# Mutational analysis of a minibinder against a bS18 N-acetyltransferase

The target is [ribosomal protein bS18]-alanine N-acetyltransferase from Desulfovibrionaceae, or possibly one domain of it.

Target sequence: MKQQSFDVSGPLRLTPRDAVALSALEHLCFSSPWKLEQLERALELPHFIAYGIKYQEKLLAYISLTHIAGELEILNLATHPEARRTGLARRLLIHAVSDTRRLGAERLVLEVRTGNIPARNLYASFGMIQTGLRKHYYADTGEDALVLHKML

Starting minibinder sequence: DARAFFDSLSPEQRRLVERAAMRVLLARGGPDPEQLYKAYRDYLELRERGIISDREEFARVIDFLVERFLSQ

Here is the predicted structure of the unmutated complex.
Amino acid sequence: MKQQSFDVSGPLRLTPRDAVALSALEHLCFSSPWKLEQLERALELPHFIAYGIKYQEKLLAYISLTHIAGELEILNLATHPEARRTGLARRLLIHAVSDTRRLGAERLVLEVRTGNIPARNLYASFGMIQTGLRKHYYADTGEDALVLHKML
Amino acid sequence: DARAFFDSLSPEQRRLVERAAMRVLLARGGPDPEQLYKAYRDYLELRERGIISDREEFARVIDFLVERFLSQ
Repeated sequence: MKQQSFDVSGPLRLTPRDAVALSALEHLCFSSPWKLEQLERALELPHFIAYGIKYQEKLLAYISLTHIAGELEILNLATHPEARRTGLARRLLIHAVSDTRRLGAERLVLEVRTGNIPARNLYASFGMIQTGLRKHYYADTGEDALVLHKML
Repeated sequence: DARAFFDSLSPEQRRLVERAAMRVLLARGGPDPEQLYKAYRDYLELRERGIISDREEFARVIDFLVERFLSQ
């Protein structure tokens, strides 16, 4: 009721029409971003779900997930560098879970780098708990992954 | 036969195999070493648990599931 600042649009379900905006945000946030064609194909899959928050025509943040047989897995959660620490990632997470529960989601899982403190803090504040550790999980750094889980 | 194998799995085992298949599907059409690497790690886990026996069985069930995802 109180979201009245600057005509922020969303969270909105993203479609293949949003792939260019997603690609642009991927390039700002990640060293190995998904390619445009890959994003277009993923957005057409019914099990791949993405939500975004926009300001005017600019995508400020997005979350991508898969939903298979009642299990949600978070794949990516990214916020434009200029919009970080404004709560967009949490808004996306809350919305994604709420919307997918209507589709039968029963549990949330993810893997997160041990060194990604901001993401770990967000997921902990969302009530996710560690259920595992995968040693040397990330190929680029050899970093461990925490496996986080929440029953929905 | 891949369908029969999949149908014989427990719900938890099905989720593990479906996750691996989705990672393979998402990696197609462009280099995405992270998703492909994660699918390889899924294969190793499935084999250590005795759910699948070798790479050929994995590939057959993955191909079955990828085809099923694409038909939905």

All structures and binding outcomes described here come from prediction, and none has been measured.

(1) The Leu26→Gln variant is predicted to bind far worse than its parent, the starting design. Leu26, in binder helix 2, packs against target Trp34 and Phe48 and forms a backbone hydrogen bond to Gln38. The variant has no reliable docked model, probably because a polar amide is a poor replacement for leucine against aromatic rings.

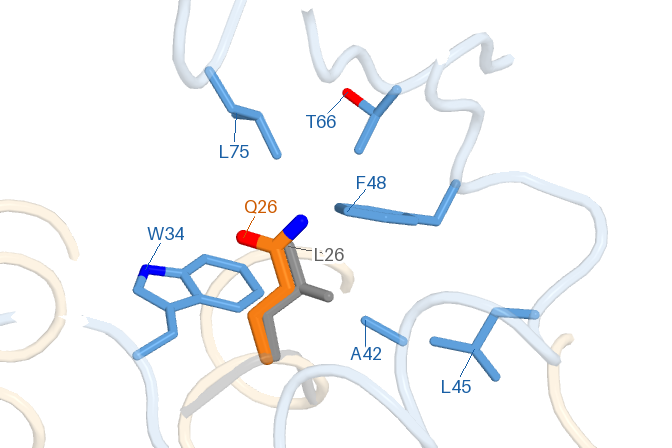
Leu26→Gln overlaid on the parent pose near target Trp34, Leu45 and Phe48, with the old side chain gray, the new one orange and target residues blue. The close-ups each come from a single predicted structure, whose polar contacts are dashed; the text follows the consensus of the predictions, so the two can differ.

(2) Arg23→Phe + Lys38→Leu is predicted to underperform the parent by a wide margin. Arg23 in helix 2 forms salt bridges with target Glu73 and Glu111, and Lys38 in helix 3 lies against target Tyr137. The variant cannot be placed with confidence. Hydrophobic groups may be unsuited to this acidic neighborhood, though the two mutations cannot be judged separately.

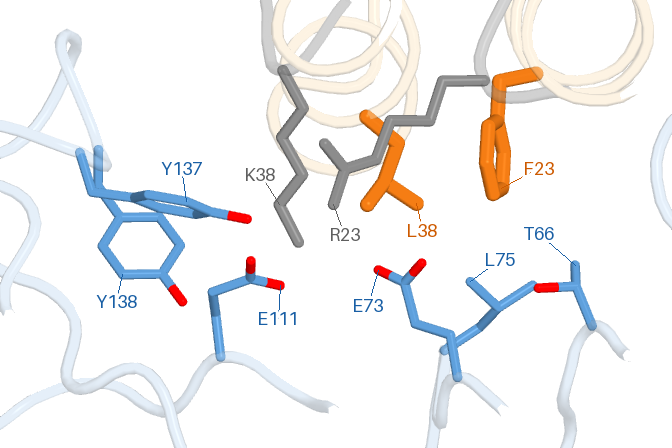
Arg23→Phe + Lys38→Leu with target Glu73, Glu111 and Tyr137.

(3) With Gly30→Lys, predicted affinity worsens sharply. Gly30, in the loop after helix 2, only grazes target Arg41, and the variant yields no dependable complex. Repulsion from target Arg41 or nearby Lys35 is plausible, but so slight an original contact explains little.

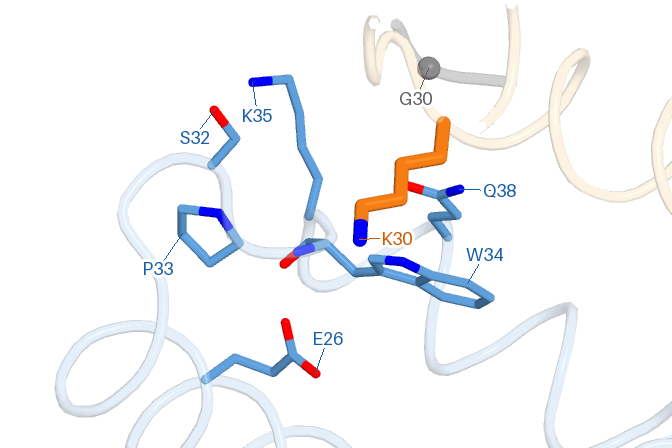
Gly30→Lys overlaid on the parent pose near target Trp34, Lys35 and Gln38.

(4) The Arg19→Ser + Lys38→Met variant is modelled as a much poorer binder than the parent. Arg19 in helix 2 pairs with target Glu111, despite lying near the like-charged Arg134, while binder Lys38 rests on target Tyr137. No convincing binding mode remains. Removing positive charge opposite the target's glutamates may be responsible, through either mutation or both.

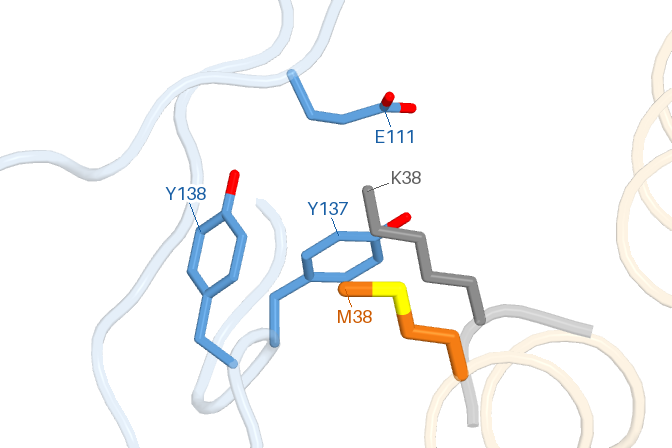
Lys38→Met with target Glu111, Tyr137 and Tyr138.

(5) Arg15→Gln falls below the parent in predicted binding. Arg15 in helix 2 packs against target Glu71 and forms a salt bridge with it, close to the positive Arg107. Glutamine instead touches target Ala69 and hydrogen-bonds to Arg107, and binder Gln72 loses its hydrogen bond to target His47. The salt bridge appears to be worth more than relief from the neighboring like charge.

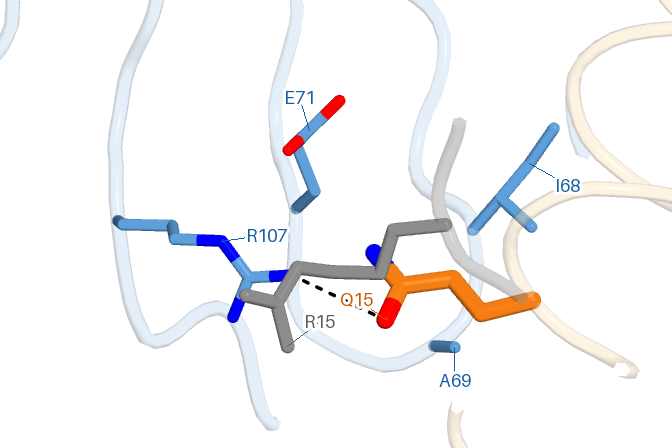
Arg15→Gln with target Ala69, Glu71 and Arg107.

(6) For Leu26→Lys + Phe69→Asn, computed affinity drops steeply, and the docking is uncertain. The pair replaces both the leucine against target Trp34 and Phe48 and the helix 4 phenylalanine against target His47. Charge at binder position 26 is a likely cause, given variant 1, although the lost aromatic contact may contribute.

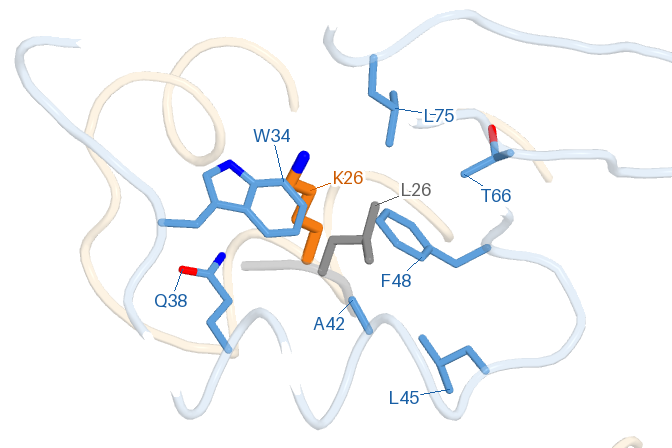
Leu26→Lys overlaid on the parent pose near target Trp34, Ala42 and Phe48.

(7) The Arg41→His variant is predicted to bind better than the parent and replaces it. Binder Arg41, in helix 3, hydrogen-bonds to the backbone of target Lys135 and His136 and packs against Tyr137. Histidine keeps only the packing in this model, while binder Arg19 gains contact with target Glu73 and binder Tyr37 with target Tyr138. A compact, largely neutral ring may settle more easily against this loop, which carries positive charge of its own.

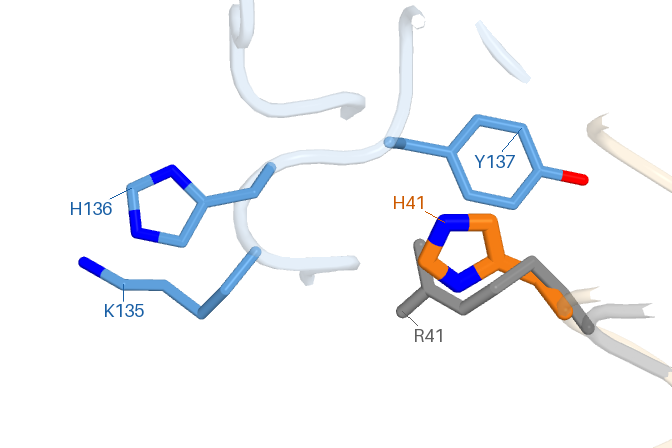
Arg41→His with target Lys135, His136 and Tyr137.

(8) Met22→Arg + Leu70→Phe is predicted to fall far short of the parent. Met22 in helix 2 lies across target His47, Thr66 and Ile68, whereas Leu70 in helix 4 scarcely reaches target Leu45. The variant finds no well-defined position. Burying a charge where methionine packed is the likelier cause, but the added bulk at binder position 70 is not excluded.

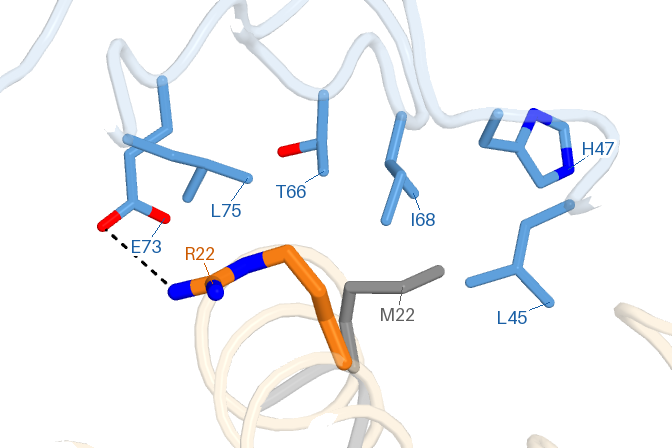
Met22→Arg with target His47, Thr66 and Ile68.

(9) With Gly30→Val + Asp32→Asn, predicted affinity improves, and this variant becomes the parent. Both positions are in the loop between helices 2 and 3. Glycine only brushes target Lys35 and Gln38, whereas valine packs against Lys35. Asp32 packs against and hydrogen-bonds to target Trp34, while asparagine bonds instead to the backbone of Ser32 and Pro33. Binder Arg19 switches from target Glu111 to Glu71 and gains contact with Val109. Binder Lys38 also loses its bridge to target Glu111, and binder Arg23 nears the like-charged target Arg134. A better-seated loop may outweigh these costs, though neither mutation can be credited alone.

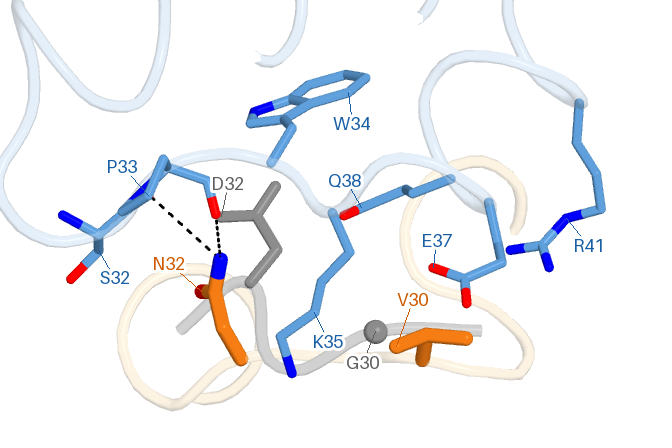
Gly30→Val + Asp32→Asn with target Ser32, Pro33, Trp34 and Lys35.

(10) The Asp42→Ala variant is expected to be a weaker binder than the parent. Asp42 in helix 3 forms a salt bridge with target Arg134, and alanine makes no lasting contact. Binder Lys38 gains a bridge to target Glu73, but binder Arg15 and Arg19 lose target Glu71 and Val109, respectively. The carboxylate seems to help hold the wider interface in register.

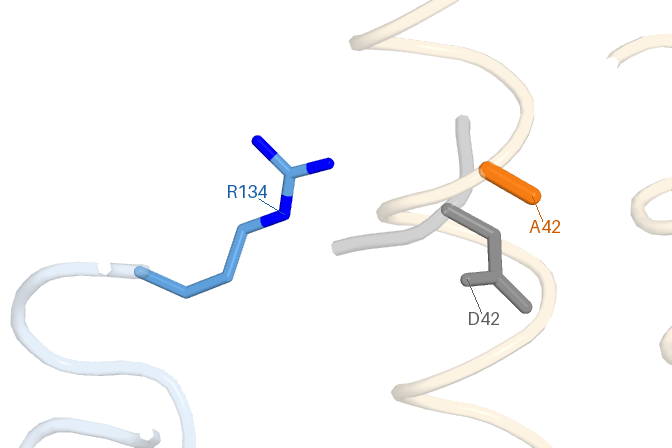
Asp42→Ala with target Arg134.

(11) Leu25→Arg greatly underperforms the parent in predicted binding. Leu25 in helix 2 rests against target Leu45, and with arginine no credible complex emerges. A long, charged side chain is presumably a poor substitute in this leucine-to-leucine contact.

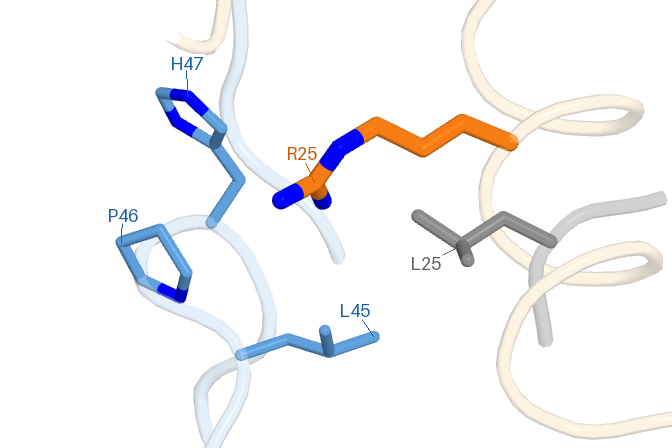
Leu25→Arg with target Leu45, Pro46 and His47.

(12) For Arg23→Gln + Leu46→Phe, computed affinity rises, and both mutations are carried forward. Arg23 bridges to target Glu111 and hydrogen-bonds to Tyr137, but sits near the positive Arg134. Glutamine only skims target Glu73 and Leu75. Binder position 46, in helix 3, makes no persistent target contact as either residue. Binder Arg19 gains a salt bridge to target Glu73, the backbone bond to target Gln38 moves from binder Leu26 to Ala27, and binder His41 exchanges a backbone bond with target His136 for one with Lys135. Reduced crowding of positive charges could explain the gain, as could altered packing within the binder.

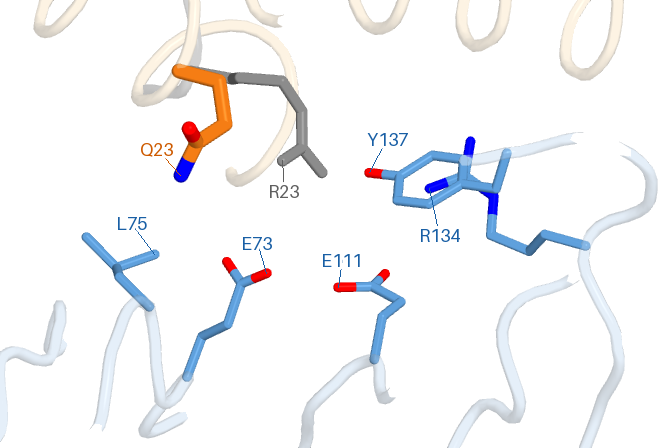
Arg23→Gln with target Glu73, Leu75, Glu111 and Arg134.

(13) The Tyr37→His + Lys38→Asn variant is predicted to bind much less well than the parent. Tyr37 in helix 3 hydrogen-bonds to the backbone of target His136 and packs against His136, Tyr137 and Ala139, while binder Lys38 lies along target Tyr137 and Tyr138. Histidine bonds to the Tyr137 backbone instead and loses His136, and asparagine loses Tyr138. Hydrogen bonds from binder Ala27 to target Gln38 and binder Asn32 to target Pro33 also disappear. The shorter pair apparently covers too little of the target's tyrosine-rich loop.

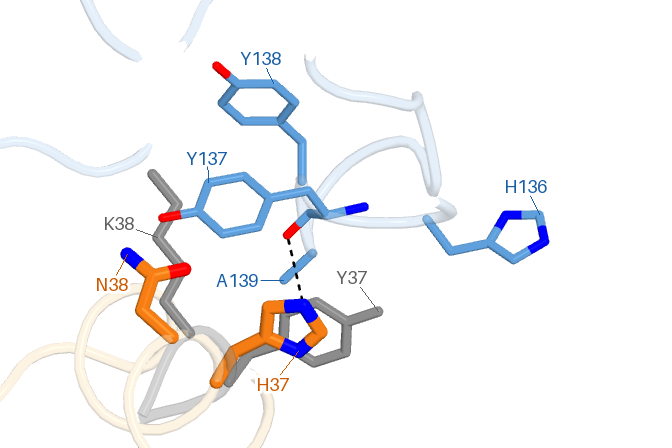
Tyr37→His + Lys38→Asn with target His136, Tyr137, Tyr138 and Ala139.

(14) Tyr37→Arg + His41→Arg is modelled to underperform the parent. Of the tyrosine's contacts, Arg37 keeps only target Ala139. The restored binder Arg41 still packs against target Tyr137 and bonds to the backbone of His136 and Tyr137, but gives up the histidine's contacts with Arg134 and Lys135. Binder Glu34 loses its bond to target Ala139, and binder Lys38 leaves target Tyr137. Together with variant 7, this suggests that rings suit the loop better than flexible positive side chains.

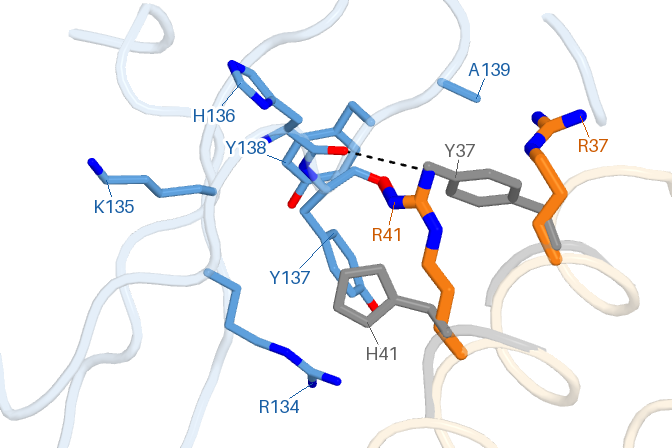
Tyr37→Arg + His41→Arg with target residues Arg134 to Ala139.

(15) With Glu34→Pro + Lys38→Phe, predicted affinity falls heavily, and the binder's placement is unresolved. Glu34 in helix 3 hydrogen-bonds to the backbone of target Ala139, near the like-charged Asp140, and binder Lys38 packs against target Tyr137 and Tyr138. Proline removes the glutamate's bonding group and constrains the backbone, while phenylalanine replaces a flexible charged chain with a rigid ring. Either could be disruptive.

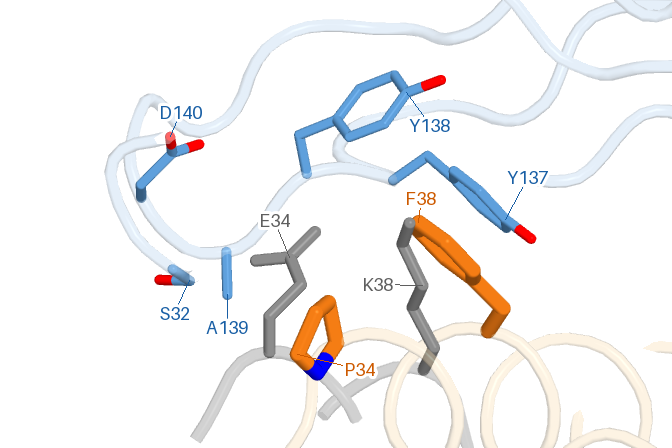
Glu34→Pro + Lys38→Phe with target Tyr137, Tyr138, Ala139 and Asp140.

(16) The Glu18→Gly variant is predicted to be a far poorer binder than the parent. Glu18 in helix 2 packs against target Ile68, which glycine hardly reaches. Distant hydrogen bonds from binder Ala27, Asn32 and Glu34 to target Gln38, Pro33 and Ala139 are also lost. Beyond removing packing, glycine may loosen the helix and so disturb the rest of the interface.

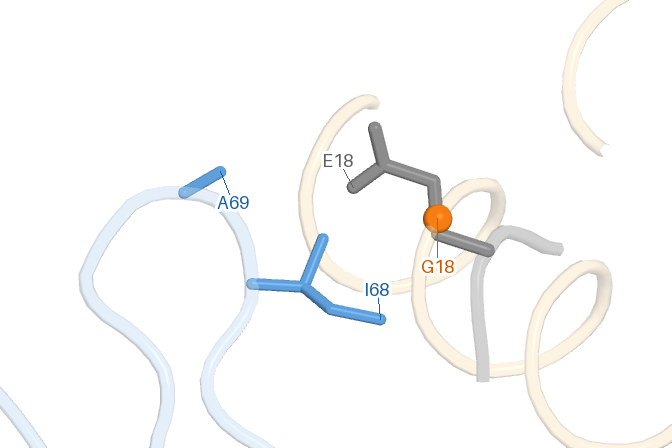
Glu18→Gly with target Ile68 and Ala69.

(17) Val30→Ile + Lys38→Gly trails the parent badly in computed binding. Val30 makes a backbone hydrogen bond to target Lys35, whereas isoleucine packs against Lys35 and bonds to Gln38. Gly38 gives up the lysine's packing on target Tyr137 and Tyr138, retaining only glancing contact with Arg134 and Tyr137. Binder Glu34 gains contact with target Tyr138 but loses its bond to Ala139. The glycine is the more probable cause, since it removes a side chain and tends to weaken helices, but it is not tested alone.

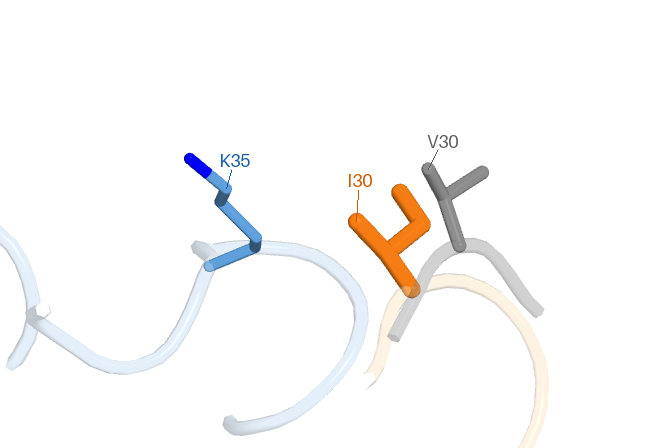
Val30→Ile with target Lys35.

(18) For Tyr37→Phe, predicted affinity declines. Without the hydroxyl, the hydrogen bond to the target His136 backbone is lost, and the ring leaves His136 and Tyr137 to touch only Ala139. Binder Glu34 and His41 lose their bonds to the target backbone. New salt bridges, from binder Glu34 to target Arg113 and from binder Lys38 to target Glu73 and Glu111, do not compensate. The hydroxyl appears to position the ring on this loop.

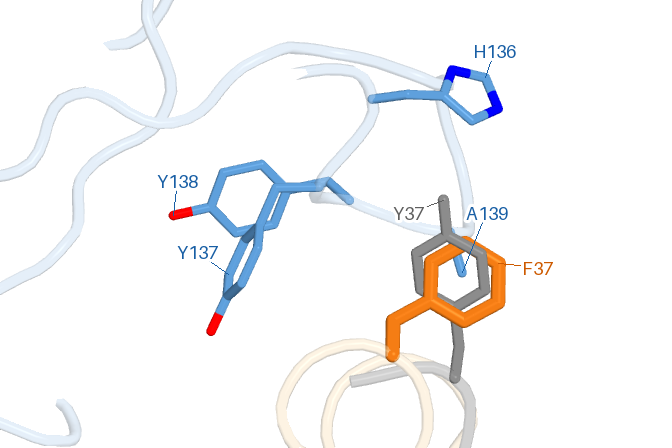
Tyr37→Phe with target His136, Tyr137 and Ala139.

(19) The Glu18→Trp + Glu45→Tyr variant is expected to bind far more weakly than the parent and has no trustworthy bound model. Glu18 packs against target Ile68, and Glu45 in helix 3 forms a salt bridge with target Arg134. Tryptophan may be too bulky for its site, and tyrosine cannot preserve the charge pair, but their shares of the loss are unknown.

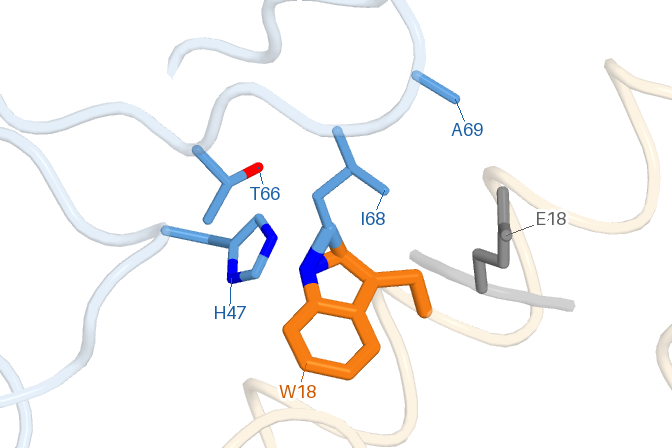
Glu18→Trp with target His47, Thr66, Ile68 and Ala69.

The best design overall is variant 12, which carries Arg23→Gln + Gly30→Val + Asp32→Asn + Arg41→His + Leu46→Phe. It is predicted to bind far better than the starting design, with a confidently modelled interface.

Final sequence: DARAFFDSLSPEQRRLVERAAMQVLLARGVPNPEQLYKAYHDYLEFRERGIISDREEFARVIDFLVERFLSQ

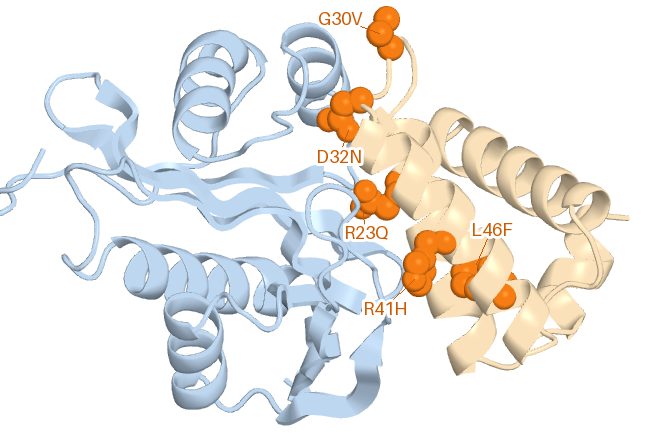
The final complex, with the target pale blue, the binder pale orange and side chains that differ from the start as orange spheres.

On helix 2, the predictions favor nonpolar side chains: Leu26 against target Trp34, Ala42 and Phe48, Leu25 against Leu45 and, less certainly, Met22 against His47, Thr66 and Ile68. Binder Glu18 adds packing on target Ile68, as does Phe69 from helix 4. Charge is favored where it has a partner, with binder Arg15 and Arg19 facing target Glu71 and Glu73, and binder Asp42 and Glu45 facing target Arg134.

Along the target's Lys135–Ala139 loop, the predictions prefer binder Tyr37 with its hydroxyl, histidine over arginine at position 41, and Lys38, although that lysine is only ever replaced alongside another residue. Neutral Val30 and Asn32 are favored as a pair beside target Ser32–Lys35, and Gln23 is favored together with Phe46. The models argue against polar or charged groups on the hydrophobic face of helix 2, lysine at binder position 30, glycine at helical contact positions, and removal of the salt bridges made by binder Arg15 and Asp42.